Side-chain edits in a minibinder against ribosomal protein eL31

The target was the large ribosomal subunit protein eL31 from Percomorphaceae.

Target sequence: MAPTKKGEKKKGRSAINEVVTREYTINVHKRIHGVGFKKRAPRAIKEIRKFAVKEMGTPDVRIDTRLNKAVWSKGVRNVPYRIRVRLSRKRNEDEDSPNKLYTLVTYVPVTTCKGLQTVNVDEN

Starting binder sequence: PSLEDLVFELFYRIMYVAFRLEDGLESPEALKEILRNAIREFIRKARGFSREEVIERLELFAESFDEPEIIEVLNEAIAELQ

Here is the predicted structure of the unmutated complex.
Amino acid sequence: MAPTKKGEKKKGRSAINEVVTREYTINVHKRIHGVGFKKRAPRAIKEIRKFAVKEMGTPDVRIDTRLNKAVWSKGVRNVPYRIRVRLSRKRNEDEDSPNKLYTLVTYVPVTTCKGLQTVNVDEN
Amino acid sequence: PSLEDLVFELFYRIMYVAFRLEDGLESPEALKEILRNAIREFIRKARGFSREEVIERLELFAESFDEPEIIEVLNEAIAELQ
Repeated sequence: MAPTKKGEKKKGRSAINEVVTREYTINVHKRIHGVGFKKRAPRAIKEIRKFAVKEMGTPDVRIDTRLNKAVWSKGVRNVPYRIRVRLSRKRNEDEDSPNKLYTLVTYVPVTTCKGLQTVNVDEN
Repeated sequence: PSLEDLVFELFYRIMYVAFRLEDGLESPEALKEILRNAIREFIRKARGFSREEVIERLELFAESFDEPEIIEVLNEAIAELQ
């Protein structure tokens, strides 16, 4: 996955190694189907993390506190059906980390996710 | 800060312990100590709320997570409050 604009990718490996930011709508409800009510919020956050690993290719994923709050804010049972997120692949400052890049997942507050598509967001 | 604000802060910290346990790159005992410290801080900040409410929130967390290490530390803290 490229950090870049659609149709403007170098080689696939360089796209994985580049800083990129994209906004996505995650179908949380589908990903937690069948999960016991009391366990839904932690599972939802774990599923969001898995989504970020898959989309950004980095095993190091960090969930912003506001996203965590958006998932938990209505109680453990009332996890949002869909949530708008911004996935930012960034350079890891910690030289001891086995990964040079990490992905930060942040919350994008929107009134509705209807009709929103995956978009690239410019970032330095 | 409301009790719910404190509960959310603890939830956030528990989630990162859960991630680090899943990653398997750190000692489970070190991660449990990090969690104990987070729970101690939560309890200290929650001194102005009823003990029953604090216990109820810790019990909810113990039911909400699957990791044995997390459940064990939560149950230790609940037992100390009772």

All structures and binding outcomes described here were predicted by computation, and none was measured.

The first variant, F11Y+F19Y, had far weaker predicted binding than the starting design, which remained the parent sequence, meaning the best design so far. In the binder's first helix, Phe11 had lain against target Ala41, Pro42, Ile45, Asn68 and Trp72, and Phe19 against target Ile45, Lys46, Arg49 and Ile63. The variant could not be placed reliably on the target. Burying a hydroxyl without a hydrogen-bond partner is costly, and either tyrosine may have paid that price.

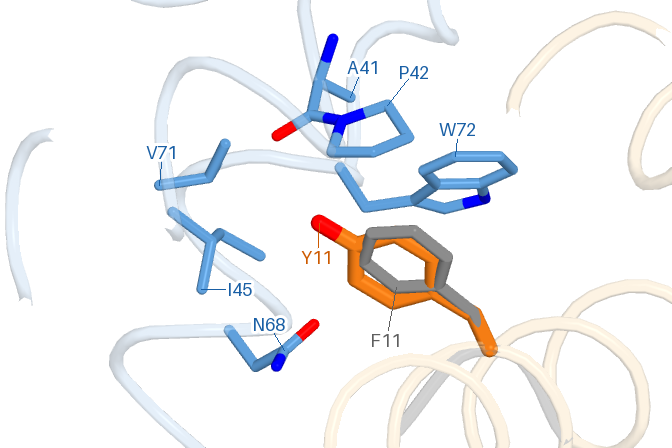
F11Y overlaid on the parent pose, with the old side chain gray, the new one orange, and target residues including Pro42, Ile45 and Trp72 blue. Here and below, any dashes link polar atoms that lie close in one sampled model; the text follows the consensus of the predictions, so the two can differ.

F11I+F65R was also far inferior by the score. Binder Phe11 and the loop residue Phe65 had both touched target Pro42, and no dependable complex emerged without them. Isoleucine lacks the reach of a phenyl ring and arginine adds charge, so either could have spoiled the nonpolar cover over the proline.

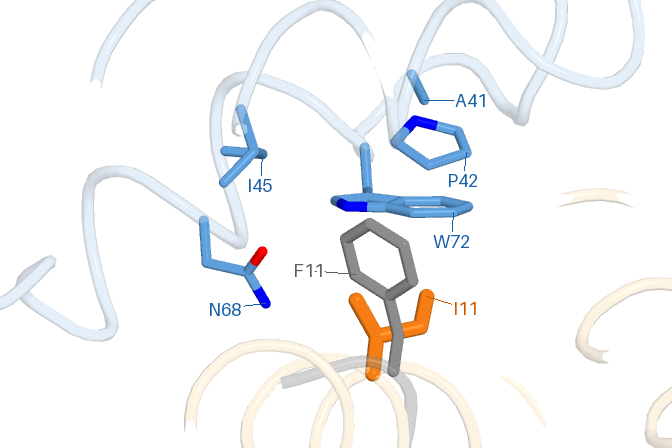
F11I beside target Ala41, Pro42, Ile45, Asn68 and Trp72.

With M15E+F19Q, predicted binding was much weaker. Binder Met15 had rested on target Pro42, Ile45 and Lys46, sharing the last two with Phe19 one helical turn away. The variant's position was uncertain, but polar groups would plausibly lose their hydration near Ile45 and gain little in return.

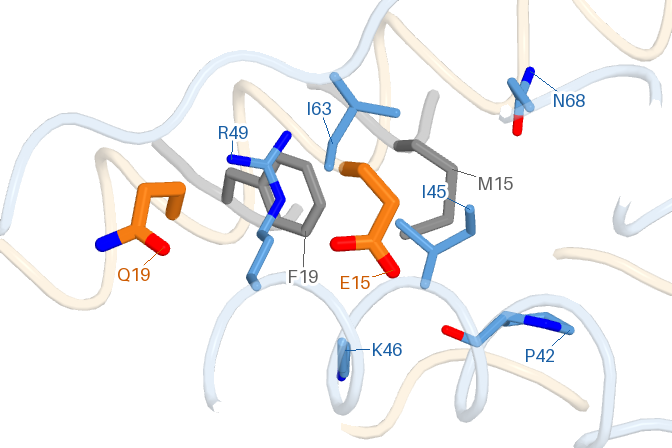
M15E+F19Q among target Pro42, Ile45, Lys46, Arg49 and Ile63.

E22D+F65P fell far below the parent sequence by the score. Binder Glu22 had formed a salt bridge with target Arg49, and aspartate offers the same charge with less reach. Proline removed the binder ring that met target Pro42 and would also constrain the loop. With no trustworthy pose, these possible costs could not be separated.

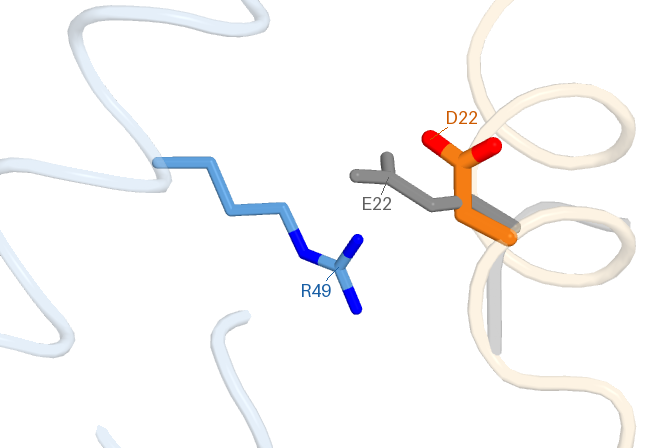
E22D overlaid on the parent pose near target Arg49.

Predicted binding weakened sharply with M15K+L60R+E63R. In the binder's third helix, Glu63 had paired with target Lys38 and Leu60 had grazed target Val76, while Met15 of the first helix had covered target Pro42 and Ile45. All three edits brought positive charge toward a surface rich in lysine and arginine. Repulsion and lost nonpolar packing may explain why no clear binding mode appeared.

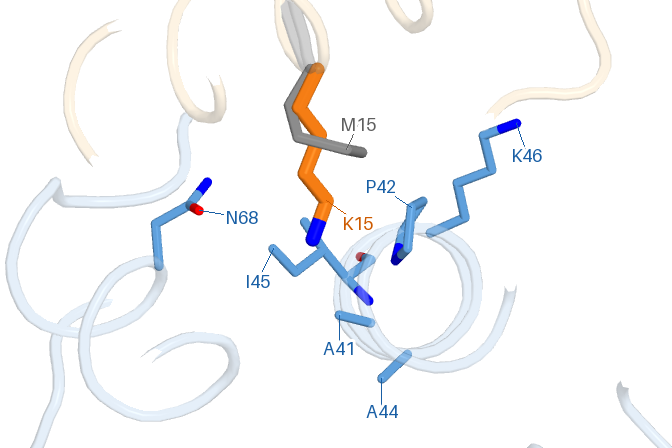
M15K on the parent pose, with target Pro42, Ile45 and Lys46.

F8L+E63Y left predicted binding about the same, and the parent sequence was retained. Binder Leu8 kept the phenylalanine's contact with target Lys69 and added target Trp72, against which binder Val7 now also settled. Binder Tyr63 gave up the salt bridge to target Lys38 but still lay against it, and its backbone formed a hydrogen bond with target Lys39. The gains and losses may have balanced.

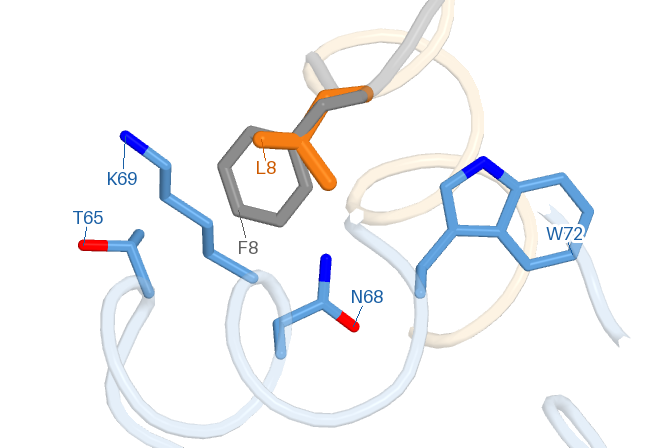
F8L beside target Thr65, Asn68, Lys69 and Trp72.

V7A+Y16S+F19L proved greatly inferior by the score. Binder Val7 had only brushed target Trp72, but Tyr16 had leaned on target Arg62 and hydrogen-bonded to the backbone of target Ile63, a residue that binder Phe19 also touched. All three side chains became smaller, which may have removed too much surface at once. The model gave no firm placement from which to judge them singly.

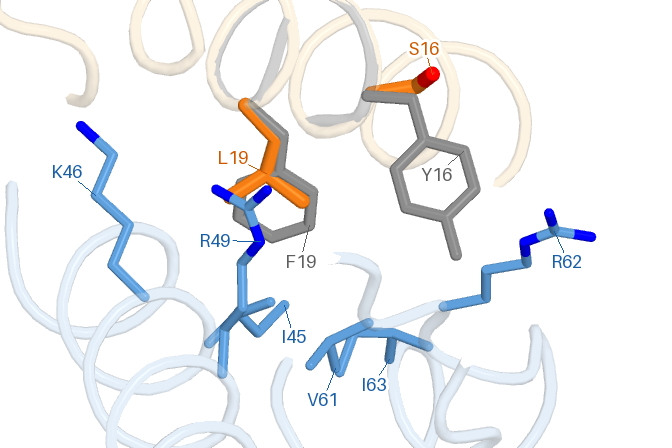
Y16S+F19L on the parent pose, with target Ile45, Arg49, Arg62 and Ile63.

Y12P+E67S made predicted binding far weaker. Binder Tyr12 had contacted target Thr65 and Asn68 and hydrogen-bonded to the target backbone at Ile63, while the binder's loop residue Glu67 had paired with target Lys46. Neither replacement could be expected to reproduce those interactions, and the complex was poorly defined. Proline, which lacks a backbone amide hydrogen, may also have distorted the first helix.

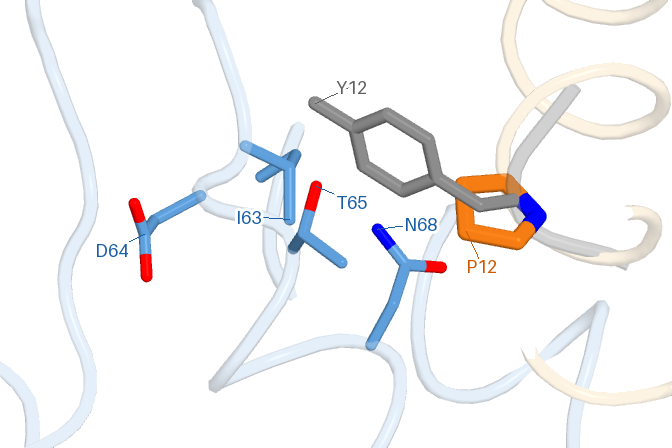
Y12P near target Ile63, Asp64, Thr65 and Asn68.

The variant L3F+Y16D+F19L was far inferior to the parent sequence by the score. Binder Leu3 had made no consistent contact, whereas the rings of Tyr16 and Phe19 had both met the target around Ile63. Losing the two rings together again coincided with an unreliable pose, although an effect of the new charge or of binder Phe3 could not be excluded.

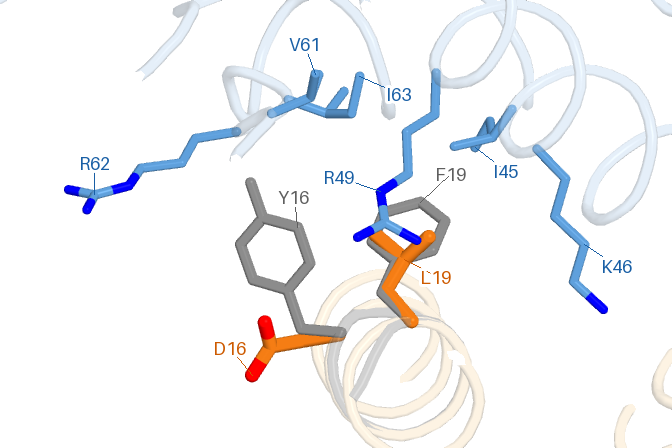
Y16D+F19L on the parent pose, with target Ile45, Arg49, Arg62 and Ile63.

For F8Y+M15S, predicted binding was much weaker. Binder Phe8 had touched target Lys69, and the variant's own contacts could not be established. Serine is too short and polar to fill the place of binder Met15 over target Pro42 and Ile45. That reading fitted the earlier polar replacements of Met15, though none had been tested alone.

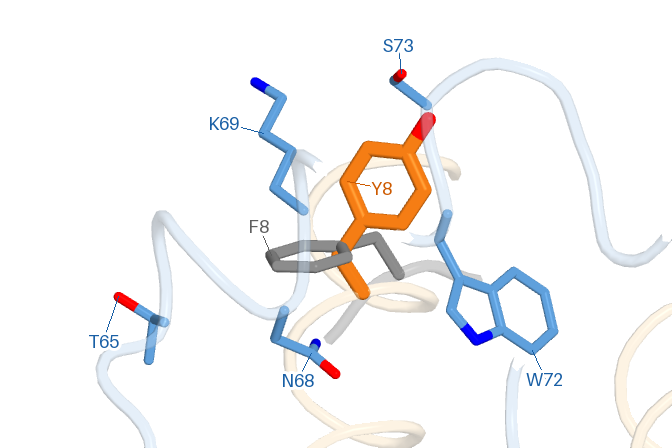
F8Y beside target Thr65, Asn68, Lys69 and Trp72.

V7F+F19R+E22H likewise gave far weaker predicted binding. Target Arg49 had been met by the ring of binder Phe19 and the carboxylate of binder Glu22, so the edits set a like charge beside it and withdrew an opposite one. Binder Phe7 might also have crowded target Trp72, but no credible arrangement was available to confirm either idea.

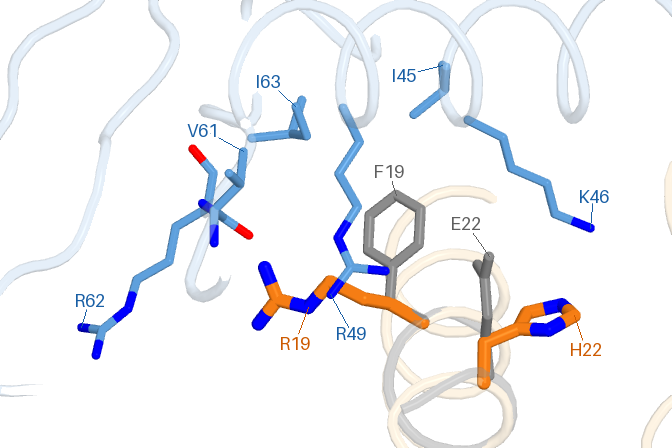
F19R+E22H on the parent pose, with target Ile45, Lys46, Arg49 and Ile63.

By the score, Y12W+Y16F+D66L was far inferior. The binder lost both tyrosine hydroxyls from the region where it had hydrogen-bonded to the backbone of target Ile63, along with the loop carboxylate that had paired with target Lys39. Its placement became doubtful, suggesting that hydrophobic bulk could not replace this set of polar interactions.

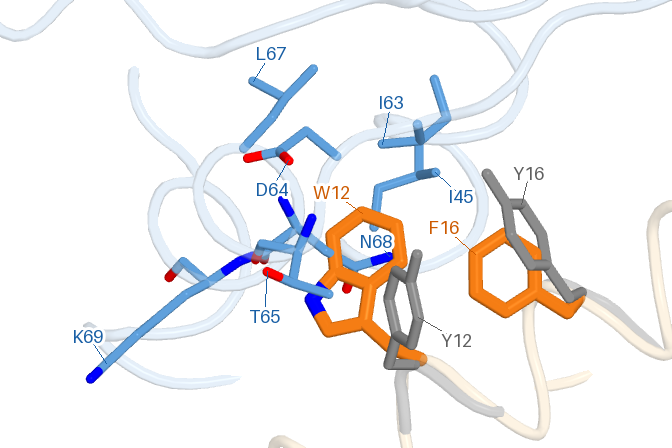
Y12W+Y16F on the parent pose, with target Ile63, Thr65 and Asn68.

F8Y+Y12W+F61I also weakened predicted binding greatly. Binder Phe8, Tyr12 and Phe61 had lined one target helix, at Lys69, at Thr65 and Asn68, and at Trp72, respectively. No convincing complex was obtained. Tryptophan may have been too bulky for binder position 12, since both variants carrying it fared badly, but each had other edits.

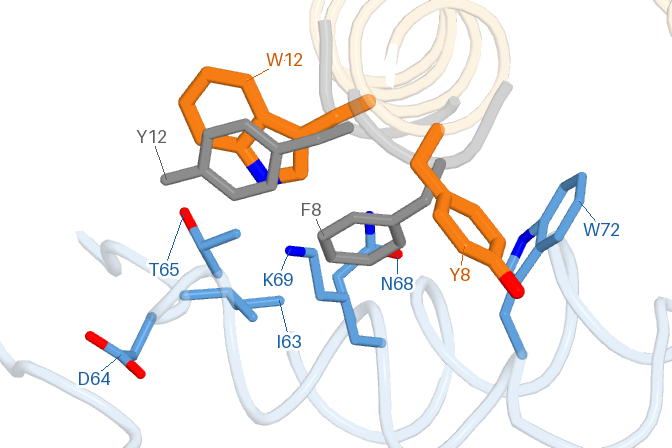
F8Y+Y12W among target Ile63, Thr65, Asn68, Lys69 and Trp72.

E4R+V7A gave stronger predicted binding and became the parent sequence. Binder Glu4 had lacked a regular partner, whereas Arg4 hydrogen-bonded to the backbone of target Ser73. Binder Ala7, like the valine, only skimmed target Trp72. Elsewhere, binder Leu60 closed onto target Val76, and binder Ser64 lost its packing against target Pro42. The long arginine's reach or a small shift permitted by alanine could have accounted for the gain.

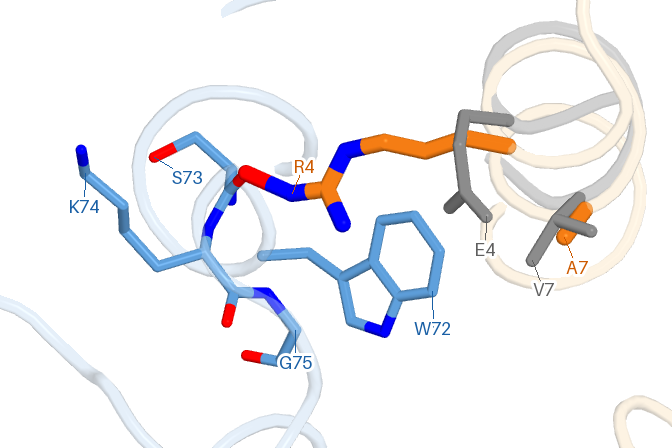
E4R+V7A near target Trp72, Ser73, Lys74 and Gly75.

R4E+Y16E+N37R was about level with the new parent sequence by the score and was not adopted. Restoring binder Glu4 exchanged the hydrogen bond to target Ser73 for a glancing contact with target Trp72. Binder Tyr16 no longer engaged the target consistently in this parent, and neither did Glu16, nor either residue at position 37 in the second helix. The result cautioned against crediting the preceding gain to Arg4 alone.

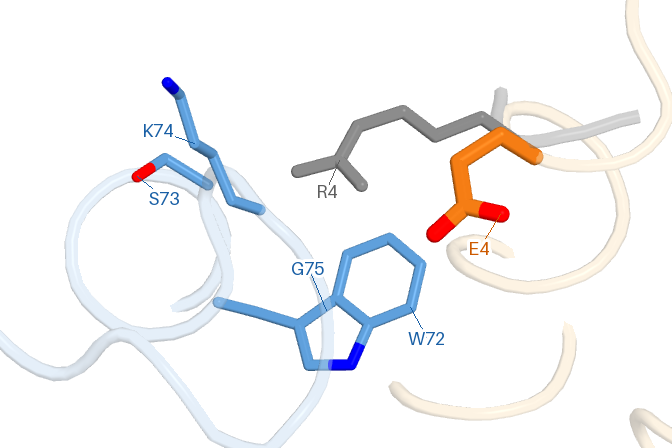
R4E near target Trp72, Ser73, Lys74 and Gly75.

F19L+E53R+F61Y was superior by the score, and all three edits entered the parent sequence. Binder Leu19 kept only target Arg49 among the phenylalanine's partners, and binder position 53 had no lasting contact before or after. Where binder Phe61 had simply rested against target Trp72, Tyr61 hydrogen-bonded to it and lay against target Val76. Binder Arg4 and Ala7 also gained packing with Trp72, and binder Leu60 with target Lys38. A closer fit around the tryptophan was a plausible cause, though no edit was isolated. F19L, earlier part of two much weaker variants, was evidently tolerated in this company.

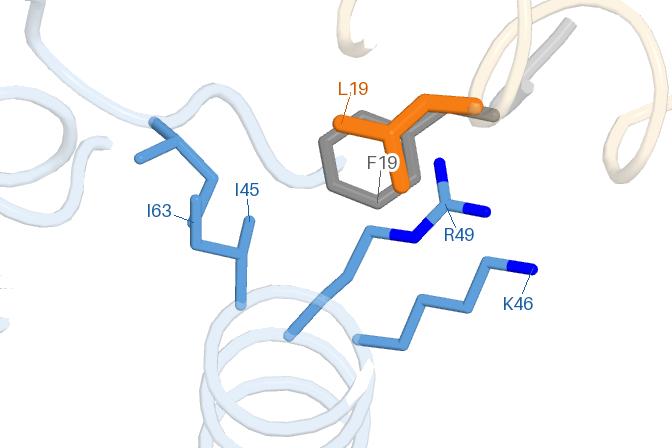
F19L beside target Ile45, Lys46, Arg49 and Ile63.

With A7T+E22D+E63P, predicted binding became far weaker. Binder Ala7 had sat against target Trp72, while Glu22 and Glu63 had formed salt bridges with target Arg49 and Lys38. The variant had no well-defined pose. Because tyrosine had earlier been tolerated at binder position 63, disruption of the helix by proline seemed likelier than the loss of charge there. The branched threonine and shorter aspartate may also have contributed.

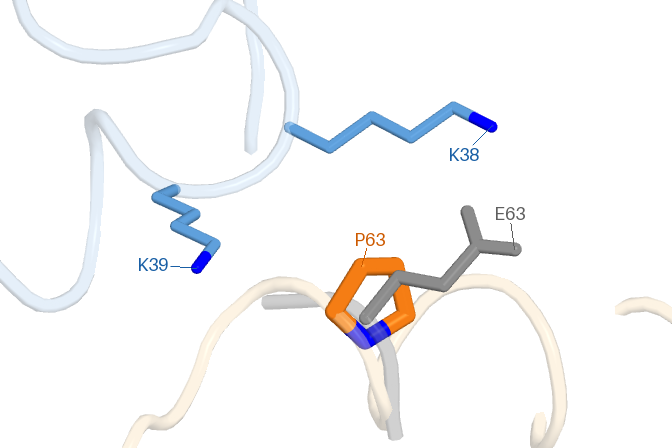
E63P on the parent pose, with target Lys38 and Lys39.

R4A+A7S+F11Y was much inferior by the score and was set aside. Binder Arg4, Ala7 and Phe11 had all converged on target Trp72, with Arg4 also bonding to the backbone of target Ser73. The edits shortened the arginine and brought hydroxyls to a largely nonpolar patch, and the binder could no longer be positioned with confidence. Both variants containing F11Y had fared poorly, which suggested, without proving, that this site disfavored a hydroxyl.

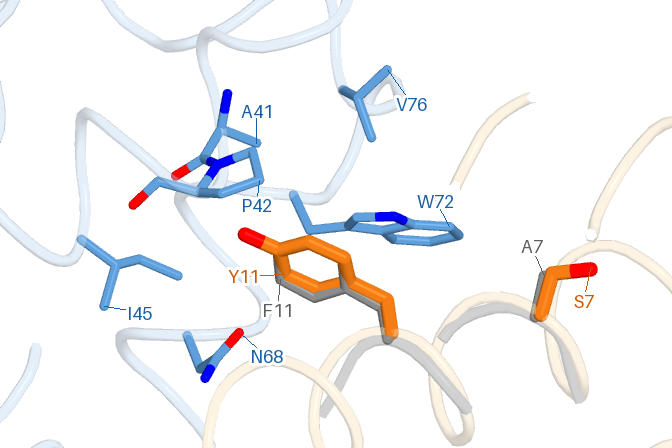
A7S+F11Y on the parent pose, with target Pro42, Ile45, Trp72 and Val76.

The best design overall carried E4R+V7A+F19L+E53R+F61Y. Its predicted binding was far stronger than that of the starting design, and its interface was modelled with confidence.

Final binder sequence: PSLRDLAFELFYRIMYVALRLEDGLESPEALKEILRNAIREFIRKARGFSRERVIERLELYAESFDEPEIIEVLNEAIAELQ

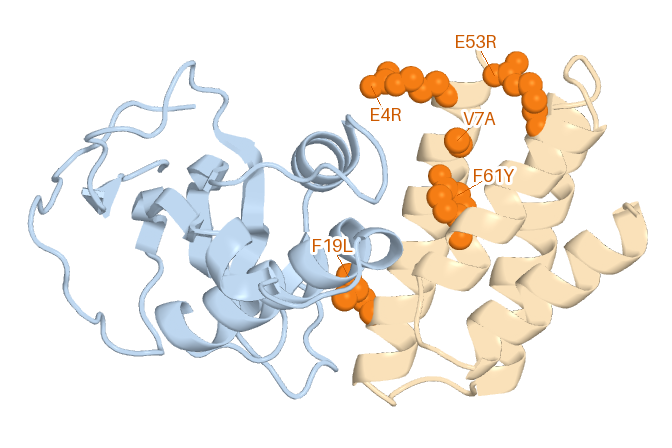
The whole final complex, with the target pale blue, the binder pale orange, and side chains that differ from the start as orange spheres.

The predictions favored a nonpolar center on the binder's first helix, with Phe11 and Met15 covering target Pro42 and Ile45, flanked by Tyr12, which in the final model hydrogen-bonded to target Thr65. Binder positions 8 and 19 accepted phenylalanine or leucine in suitable combinations. Around target Trp72, Ser73 and Val76, the preferred binder set was a long Arg4, a small Ala7, a nonpolar Leu60 and a hydrogen-bonding Tyr61, whose individual contributions remained unresolved.

Around that center, the favored designs kept an acidic rim: binder Glu22 and Asp23 for target Arg49, Asp66 for target Lys39 and Arg43, Glu67 for target Lys46, and the apparently replaceable Glu63 for target Lys38. Although every variant combined edits, the predictions argued against replacing binder Phe11 or Tyr12, putting polar side chains at positions 15 and 19, introducing proline at the interface, or pointing positive charge at the target's lysines and arginines.